Side-chain swaps in a nanobody against an Orientia TPR repeat protein

The starting design was a 121-residue nanobody modelled against the helices of a TPR repeat family protein from Orientia tsutsugamushi. Every structure and change in binding described here was computed, not measured.

Target sequence, possibly one domain of the protein: MAVAYYAKGISLCELWQHQKAIKHYGAAIQYNPNDADFYISKGISLYELGQHQEAIDLFRNWLR

Starting nanobody: QVQLQESGGGLVQPGGSLRLSCAASGFTLSTSHMSWVRQAPGEGREWVSTIARRTGRAYYADSVEGRFTIARDNVKNTLYLLMDSLKSDDTAVYYCARVSGSGDPPGSTYWGQGTQVTVSS

In silico complex, binder last:
Amino acid sequence: MAVAYYAKGISLCELWQHQKAIKHYGAAIQYNPNDADFYISKGISLYELGQHQEAIDLFRNWLR
Amino acid sequence: QVQLQESGGGLVQPGGSLRLSCAASGFTLSTSHMSWVRQAPGEGREWVSTIARRTGRAYYADSVEGRFTIARDNVKNTLYLLMDSLKSDDTAVYYCARVSGSGDPPGSTYWGQGTQVTVSS
Repeated sequence: MAVAYYAKGISLCELWQHQKAIKHYGAAIQYNPNDADFYISKGISLYELGQHQEAIDLFRNWLR
Repeated sequence: QVQLQESGGGLVQPGGSLRLSCAASGFTLSTSHMSWVRQAPGEGREWVSTIARRTGRAYYADSVEGRFTIARDNVKNTLYLLMDSLKSDDTAVYYCARVSGSGDPPGSTYWGQGTQVTVSS
């Protein structure tokens, strides 16, 4: 389940659909909250949407 | 097999510059998100910068933005961190990390061995 949401988020991000990508990454995190890939990827899309502090917090979270 | 080998660290005075390198083998750099992370003695690990897979867009921690530049050279399959205006607070072991991307299983983060940067004040 988490892998499928993550893969969809990646595809959406590559199509520059960052708001939709964030939704899918958020779903992936709900199913597996310990996977760094999900936080880094969500952070990138948030940063692209101008939500810089939230993005930075996610980038830091994968280290905890 | 994935391998990451950092180099380029050293002793530098405040205001100085260094270029860190991370030679990658076993994968193509552009297929993964790549990050620099640092750890000072007695501190937790601190995210420094990320370069996004494929697009190459760069992201920086507030503490280093404007002073550090992440770059990759796809011909040499090498990741760089160009550090300018170094401060004593930048003293740390710097690690490059491969975060899994398209085609990789989630949780496939690989770390290099680290390279020491020391900024004497």

Numbering runs sequentially along each chain, not by an antibody scheme. The binder's CDR1 lay on target Ile40 and Ile44, CDR2 formed salt bridges with target Glu14 and Glu48, and CDR3 reached target Asp35 and Asp37. The framework covered a hydrophobic patch of target Ile56, Phe59, Trp62 and Leu63.

The first mutant, P106N, replaced a CDR3 proline resting on target Val3, Asp35 and Phe38. The complex was predicted to be about as stable as before, so the starting design remained the current lead. The asparagine could not be placed reliably, leaving the tie unexplained.

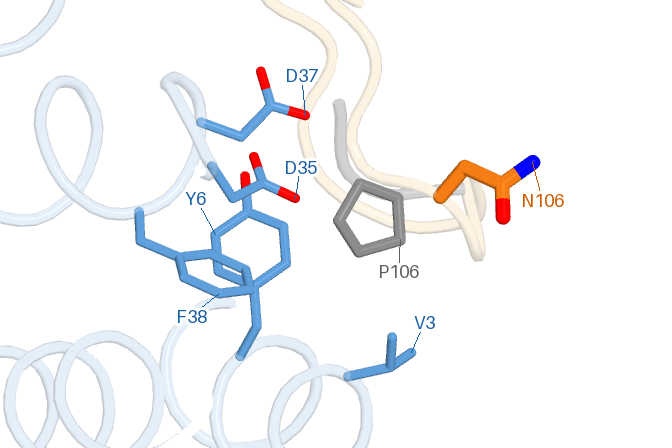
P106N near target Val3, Asp35 and Phe38, with the old side chain gray, the new one orange and target residues blue. Throughout, dashed lines are the polar contacts of just the one model drawn; the description keeps to bonds found in a majority of the models.

Y59K replaced a CDR2 tyrosine that lay against target Ile44 and Tyr47 and hydrogen-bonded to Glu48. The modelled interface was likely worse than the current lead's. Lysine's position was uncertain, but its charge probably could not make up for the lost aromatic packing.

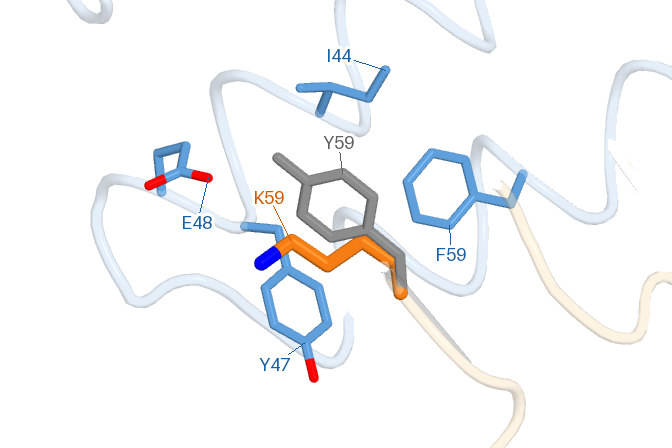
Y59K laid onto the earlier pose, with target Ile44, Tyr47 and Glu48.

P105E changed a CDR3 proline that only grazed target Asp37. This mutant was expected to bind better and became the current lead. Glu105 made no steady target contact, so the contacts did not explain the gain; a change in loop shape was one possibility.

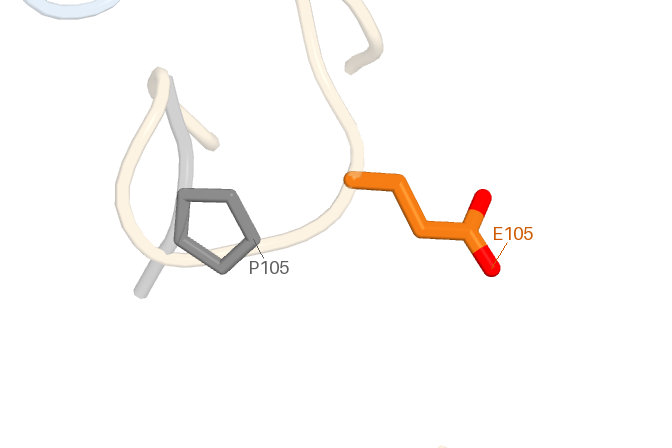
P105E, with the old binder laid onto the new pose and no target residue close enough to draw.

A52I enlarged a CDR2 alanine that brushed target Ile44. Predicted binding worsened. No dependable pose emerged, though a branched side chain may have been too bulky for the space.

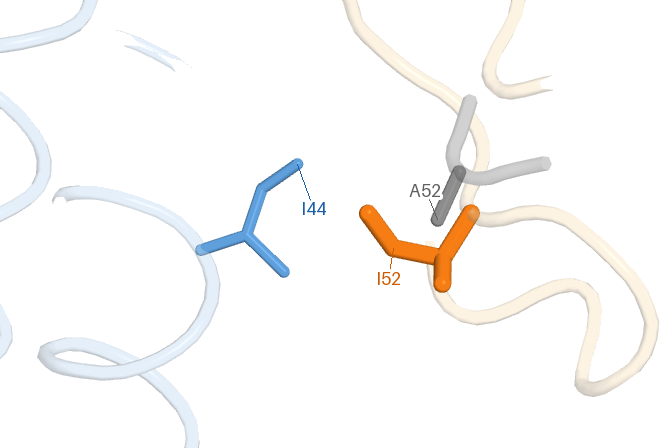
A52I beside target Ile44.

S35Q+R53H changed a CDR1 serine that skimmed target Trp62 and a CDR2 arginine that lay on target Ile10 and paired with Glu14. The prediction was unfavorable. Neither new residue was placed with confidence. Histidine, shorter and mostly neutral, probably gave up the salt bridge, but either swap could have been responsible.

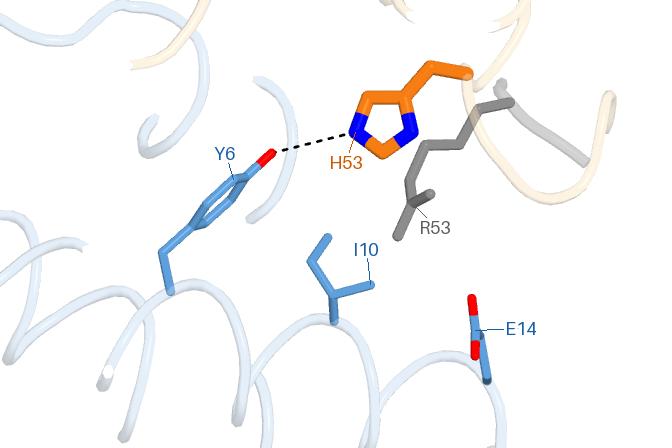
R53H with target Tyr6, Ile10 and Glu14.

Y59F+A97M removed the hydroxyl through which binder Tyr59 bonded to target Glu48, and lengthened a CDR3 alanine at the edge of target Trp62. The mutant lost to the current lead on predicted affinity. Its geometry was unclear; the missing hydrogen bond or crowding by methionine might have accounted for the loss.

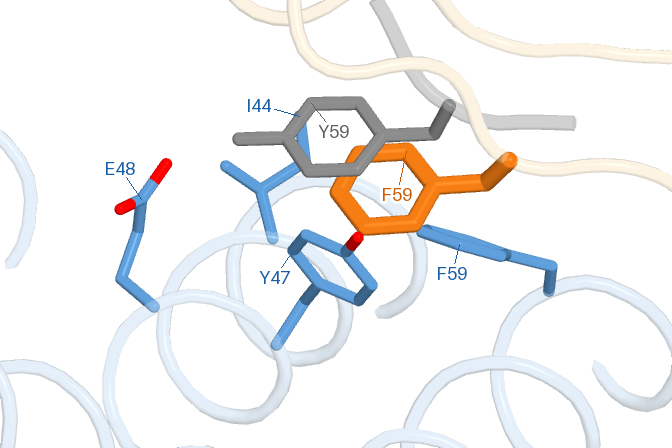
Y59F among target Ile44, Tyr47, Glu48 and Phe59.

H33Y+V99H altered two central residues. CDR1 His33 touched target Ile40 and Ile44 and hydrogen-bonded to Ser41, while CDR3 Val99 nestled against target Asp37, Ile40 and Trp62. The complex was computed to be less stable. Neither ring found a clear position, and their added bulk may have disturbed a close fit.

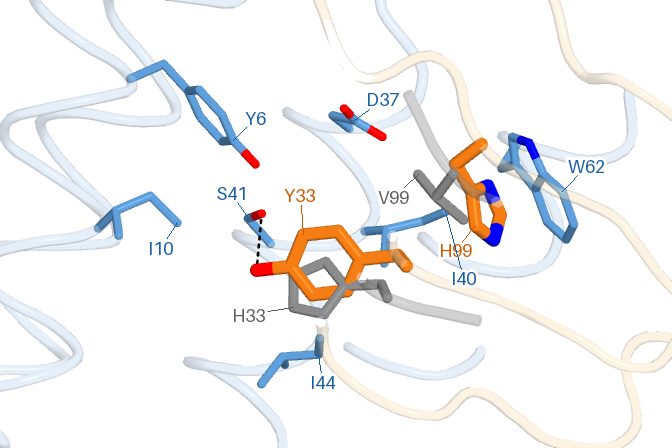
H33Y+V99H with target Asp37, Ile40, Ser41, Ile44 and Trp62.

R57Y+Y59E replaced both CDR2 partners of target Glu48, the salt-bridging arginine and the hydrogen-bonding tyrosine. The modelled interface was likely far worse than the current lead's. The new contacts were uncertain, but removing a positive charge and adding a negative one plausibly turned attraction into repulsion.

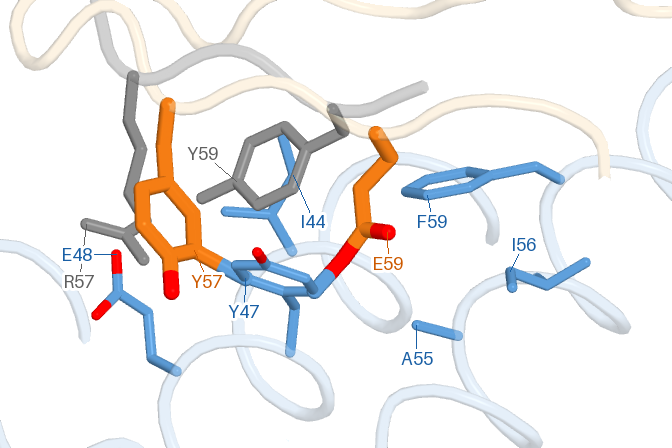
R57Y+Y59E with target Ile44, Tyr47 and Glu48.

H33Y alone again replaced the histidine bonded to target Ser41. The binder was expected to be less able to bind, so this swap was unfavorable even without V99H. Tyrosine had no settled placement and was perhaps too long to reproduce histidine's hydrogen bond.

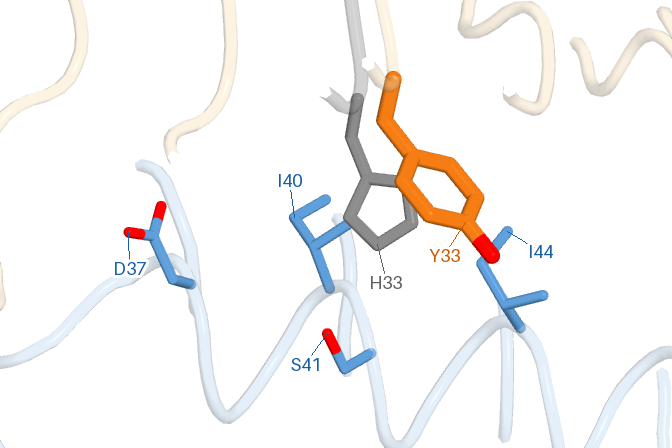
H33Y with target Asp37, Ile40, Ser41 and Ile44.

R57N exchanged the arginine paired with target Glu48 for a short, neutral amide. Computed binding worsened. Although the pose was unreliable, the result suggested that this position needed a positive charge with enough reach.

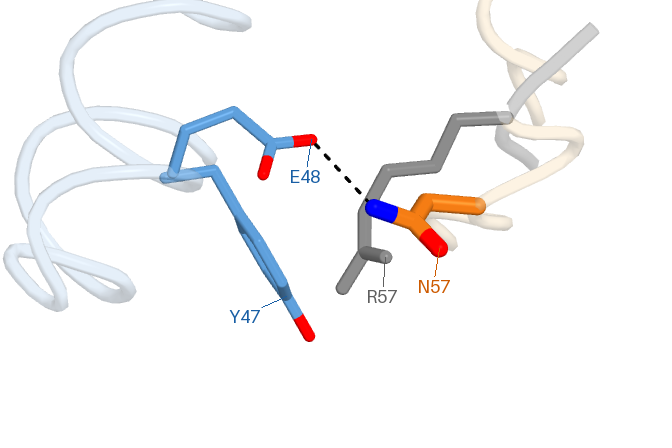
R57N near target Tyr47 and Glu48.

A52M+S100V changed two small residues making glancing contacts, CDR2 Ala52 with target Ile44 and CDR3 Ser100 with target Asp37. The computed verdict was unfavorable, and neither replacement was clearly located. Bulk at position 52 would have fitted the A52I result, though losing a hydroxyl beside an aspartate could also have mattered.

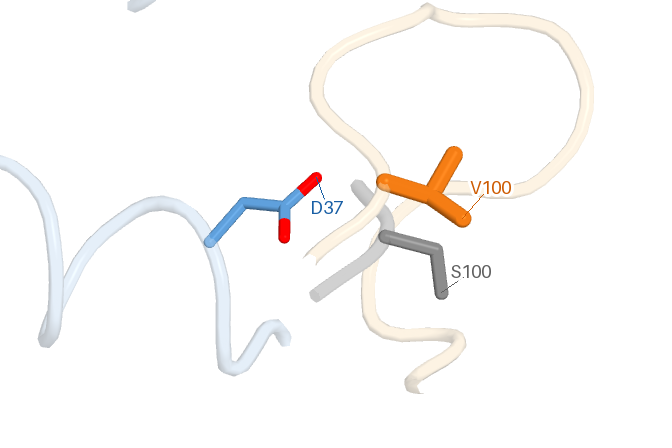
S100V beside target Asp37.

G107T added a side chain to a CDR3 glycine lightly touching target Asp35. The mutant fell behind on predicted affinity. Its pose was doubtful, but the loop may have needed glycine's small size or backbone freedom.

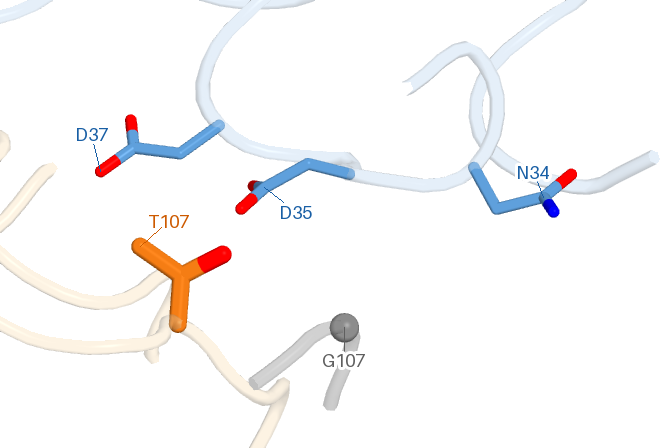
G107T laid onto the earlier pose, with target Asn34, Asp35 and Asp37.

S100T added a methyl group to the serine grazing target Asp37. The complex was predicted to be more stable, and this mutant, retaining P105E, became the current lead. Thr100 still only brushed Asp37, but other contacts shifted. Binder Arg53 left target Glu14 for a salt bridge with Asp37 and a hydrogen bond to Tyr6. Binder Ser102 also settled against that tyrosine, while binder Trp111 lost contact with target Trp62. Threonine's branching may have helped indirectly by shaping CDR3.

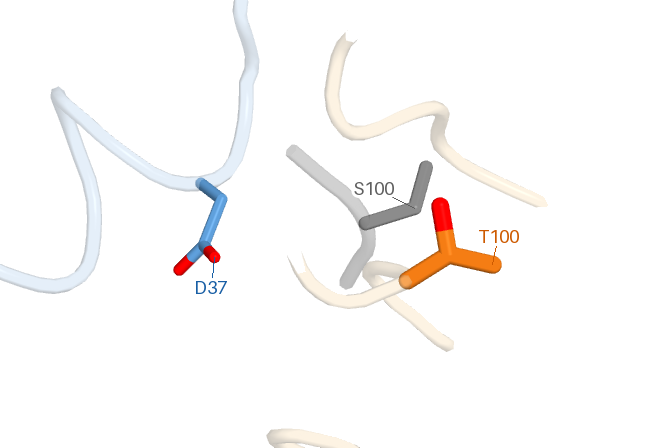
S100T beside target Asp37.

P106N returned in this new background, where the proline rested on target Asp35. The modelled interface was likely far worse than the current lead's. Asparagine again could not be located. Since the same swap had been neutral earlier, the loop may have come to depend on Pro106 after acquiring P105E and S100T.

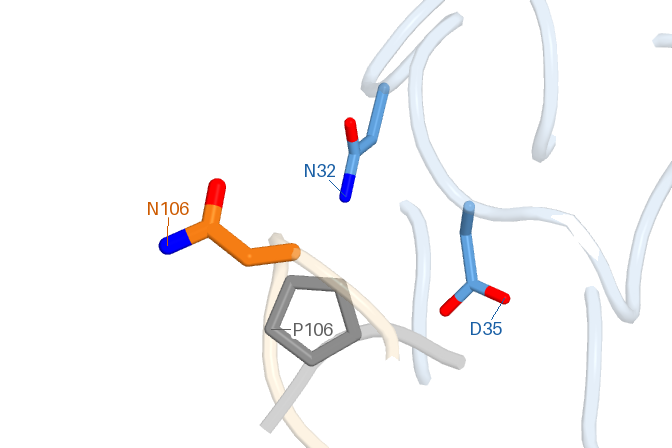
P106N with target Asn32 and Asp35.

T100H put a ring in place of the threonine skimming target Asp37. The mutant was expected to be much less able to bind. There was no trustworthy pose, but histidine was probably too large for this part of the loop.

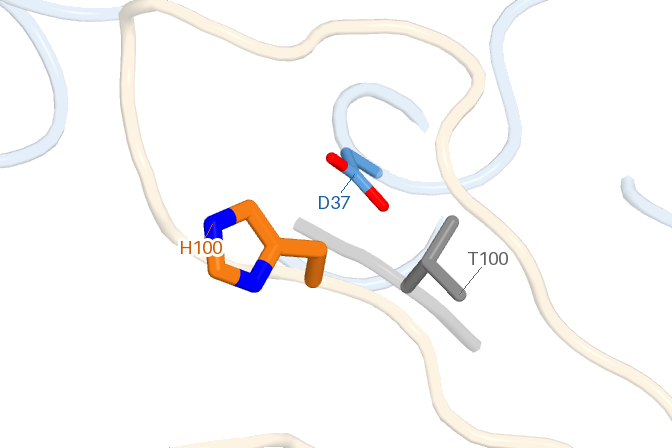
T100H beside target Asp37.

T100N+S102K changed that threonine along with CDR3 Ser102, which lay against target Tyr6, Asp37 and Phe38 and hydrogen-bonded to Asp35 and, through backbone, Asp37. Predicted binding worsened greatly. Asn100 gained hydrogen bonds to target Tyr6 and Asp37, but Lys102 touched only target Ile10, and binder Arg53 returned to target Glu14. Losing the serine's network may have outweighed the new bonds, although neither swap was tested alone.

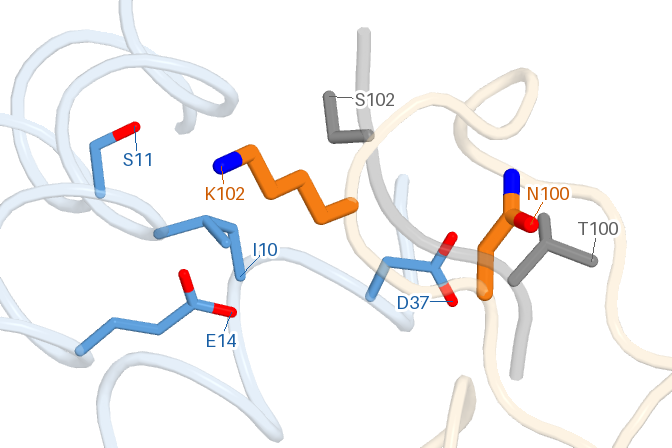
T100N+S102K with target Ile10, Glu14 and Asp37, the old binder laid onto the new pose.

T50L+R57K replaced a CDR2 threonine that scarcely reached target Ile44 and the arginine paired with target Glu48. The mutant won on predicted affinity and became the current lead. Leu50 packed against target Ile40 and Ile44, and Lys57 kept the salt bridge. Target Asp37 gained a hydrogen bond from binder His33 but lost its bridge to Arg53, and binder Ser35 and Ala97 came away from target Trp62. Better hydrophobic packing was a plausible cause, but the gain belonged to the pair.

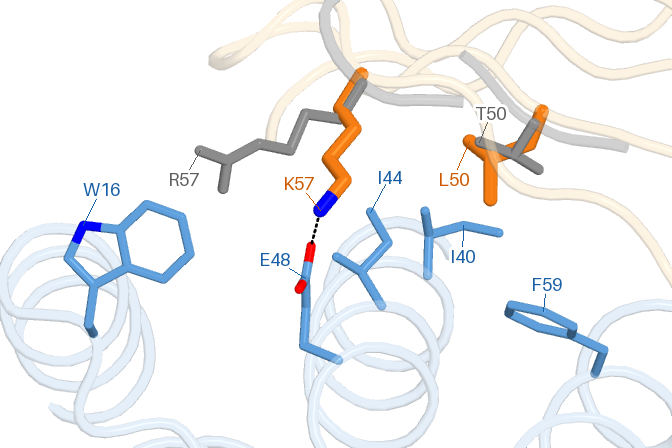
T50L+R57K with target Ile40, Ile44 and Glu48.

L50T+S108K removed the leucine lying on target Ile40 and Ile44 and changed a CDR3 serine that brushed target Ala36. The mutant roughly tied on predicted affinity and was not carried forward. Thr50 only grazed target Ile40, and Lys108 did the same at Ala36. Either leucine mattered less than its contacts suggested, or Lys108 offset its loss in a way the contacts did not show.

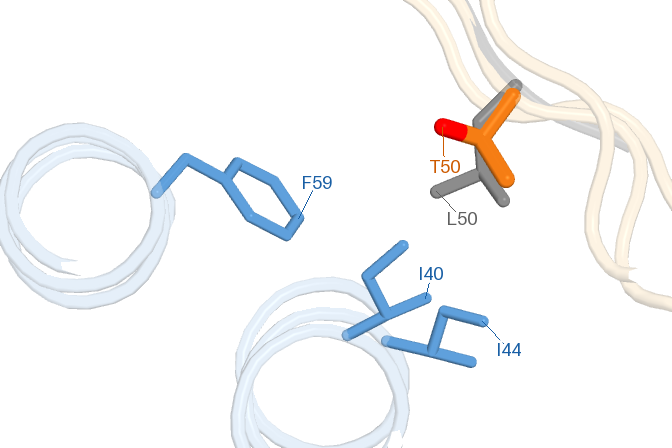
L50T with target Ile40, Ile44 and Phe59.

The best design overall carried T50L+R57K+S100T+P105E. It was predicted to bind far better than the start, with moderate confidence in its modelled interface.

Final nanobody: QVQLQESGGGLVQPGGSLRLSCAASGFTLSTSHMSWVRQAPGEGREWVSLIARRTGKAYYADSVEGRFTIARDNVKNTLYLLMDSLKSDDTAVYYCARVTGSGDEPGSTYWGQGTQVTVSS

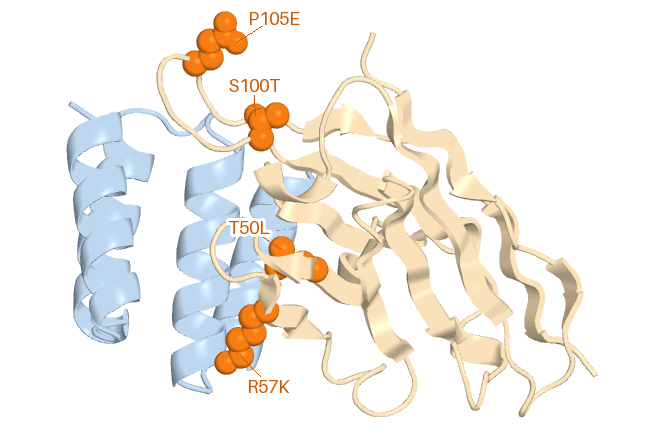
The final complex, with the target pale blue, the binder pale orange and side chains that differ from the start as orange spheres.

The predictions favored a binder that covered this target's hydrophobic helix surfaces and gave polar partners to the acids around them. In CDR2, that meant a long, positive side chain at 57 for target Glu48 and tyrosine at 59 for target Ile44, Tyr47 and Glu48. Leucine at 50 fitted the target's isoleucines without being shown to be essential, and histidine was preferred to tyrosine at CDR1 position 33. Framework Val37, Trp47 and Trp111, never varied, covered the patch from target Ile56 to Leu63.

In CDR3, the predictions favored threonine at 100 and glutamate at 105, with Val99 against target Ile40 and Trp62, and compact Ser102, Pro106 and Gly107 around target Asp35 and Asp37. They disfavored extra bulk at binder positions 33, 52 and 107, histidine at 100, loss of the positive charge at 57, and asparagine at 106 once the surrounding loop had changed.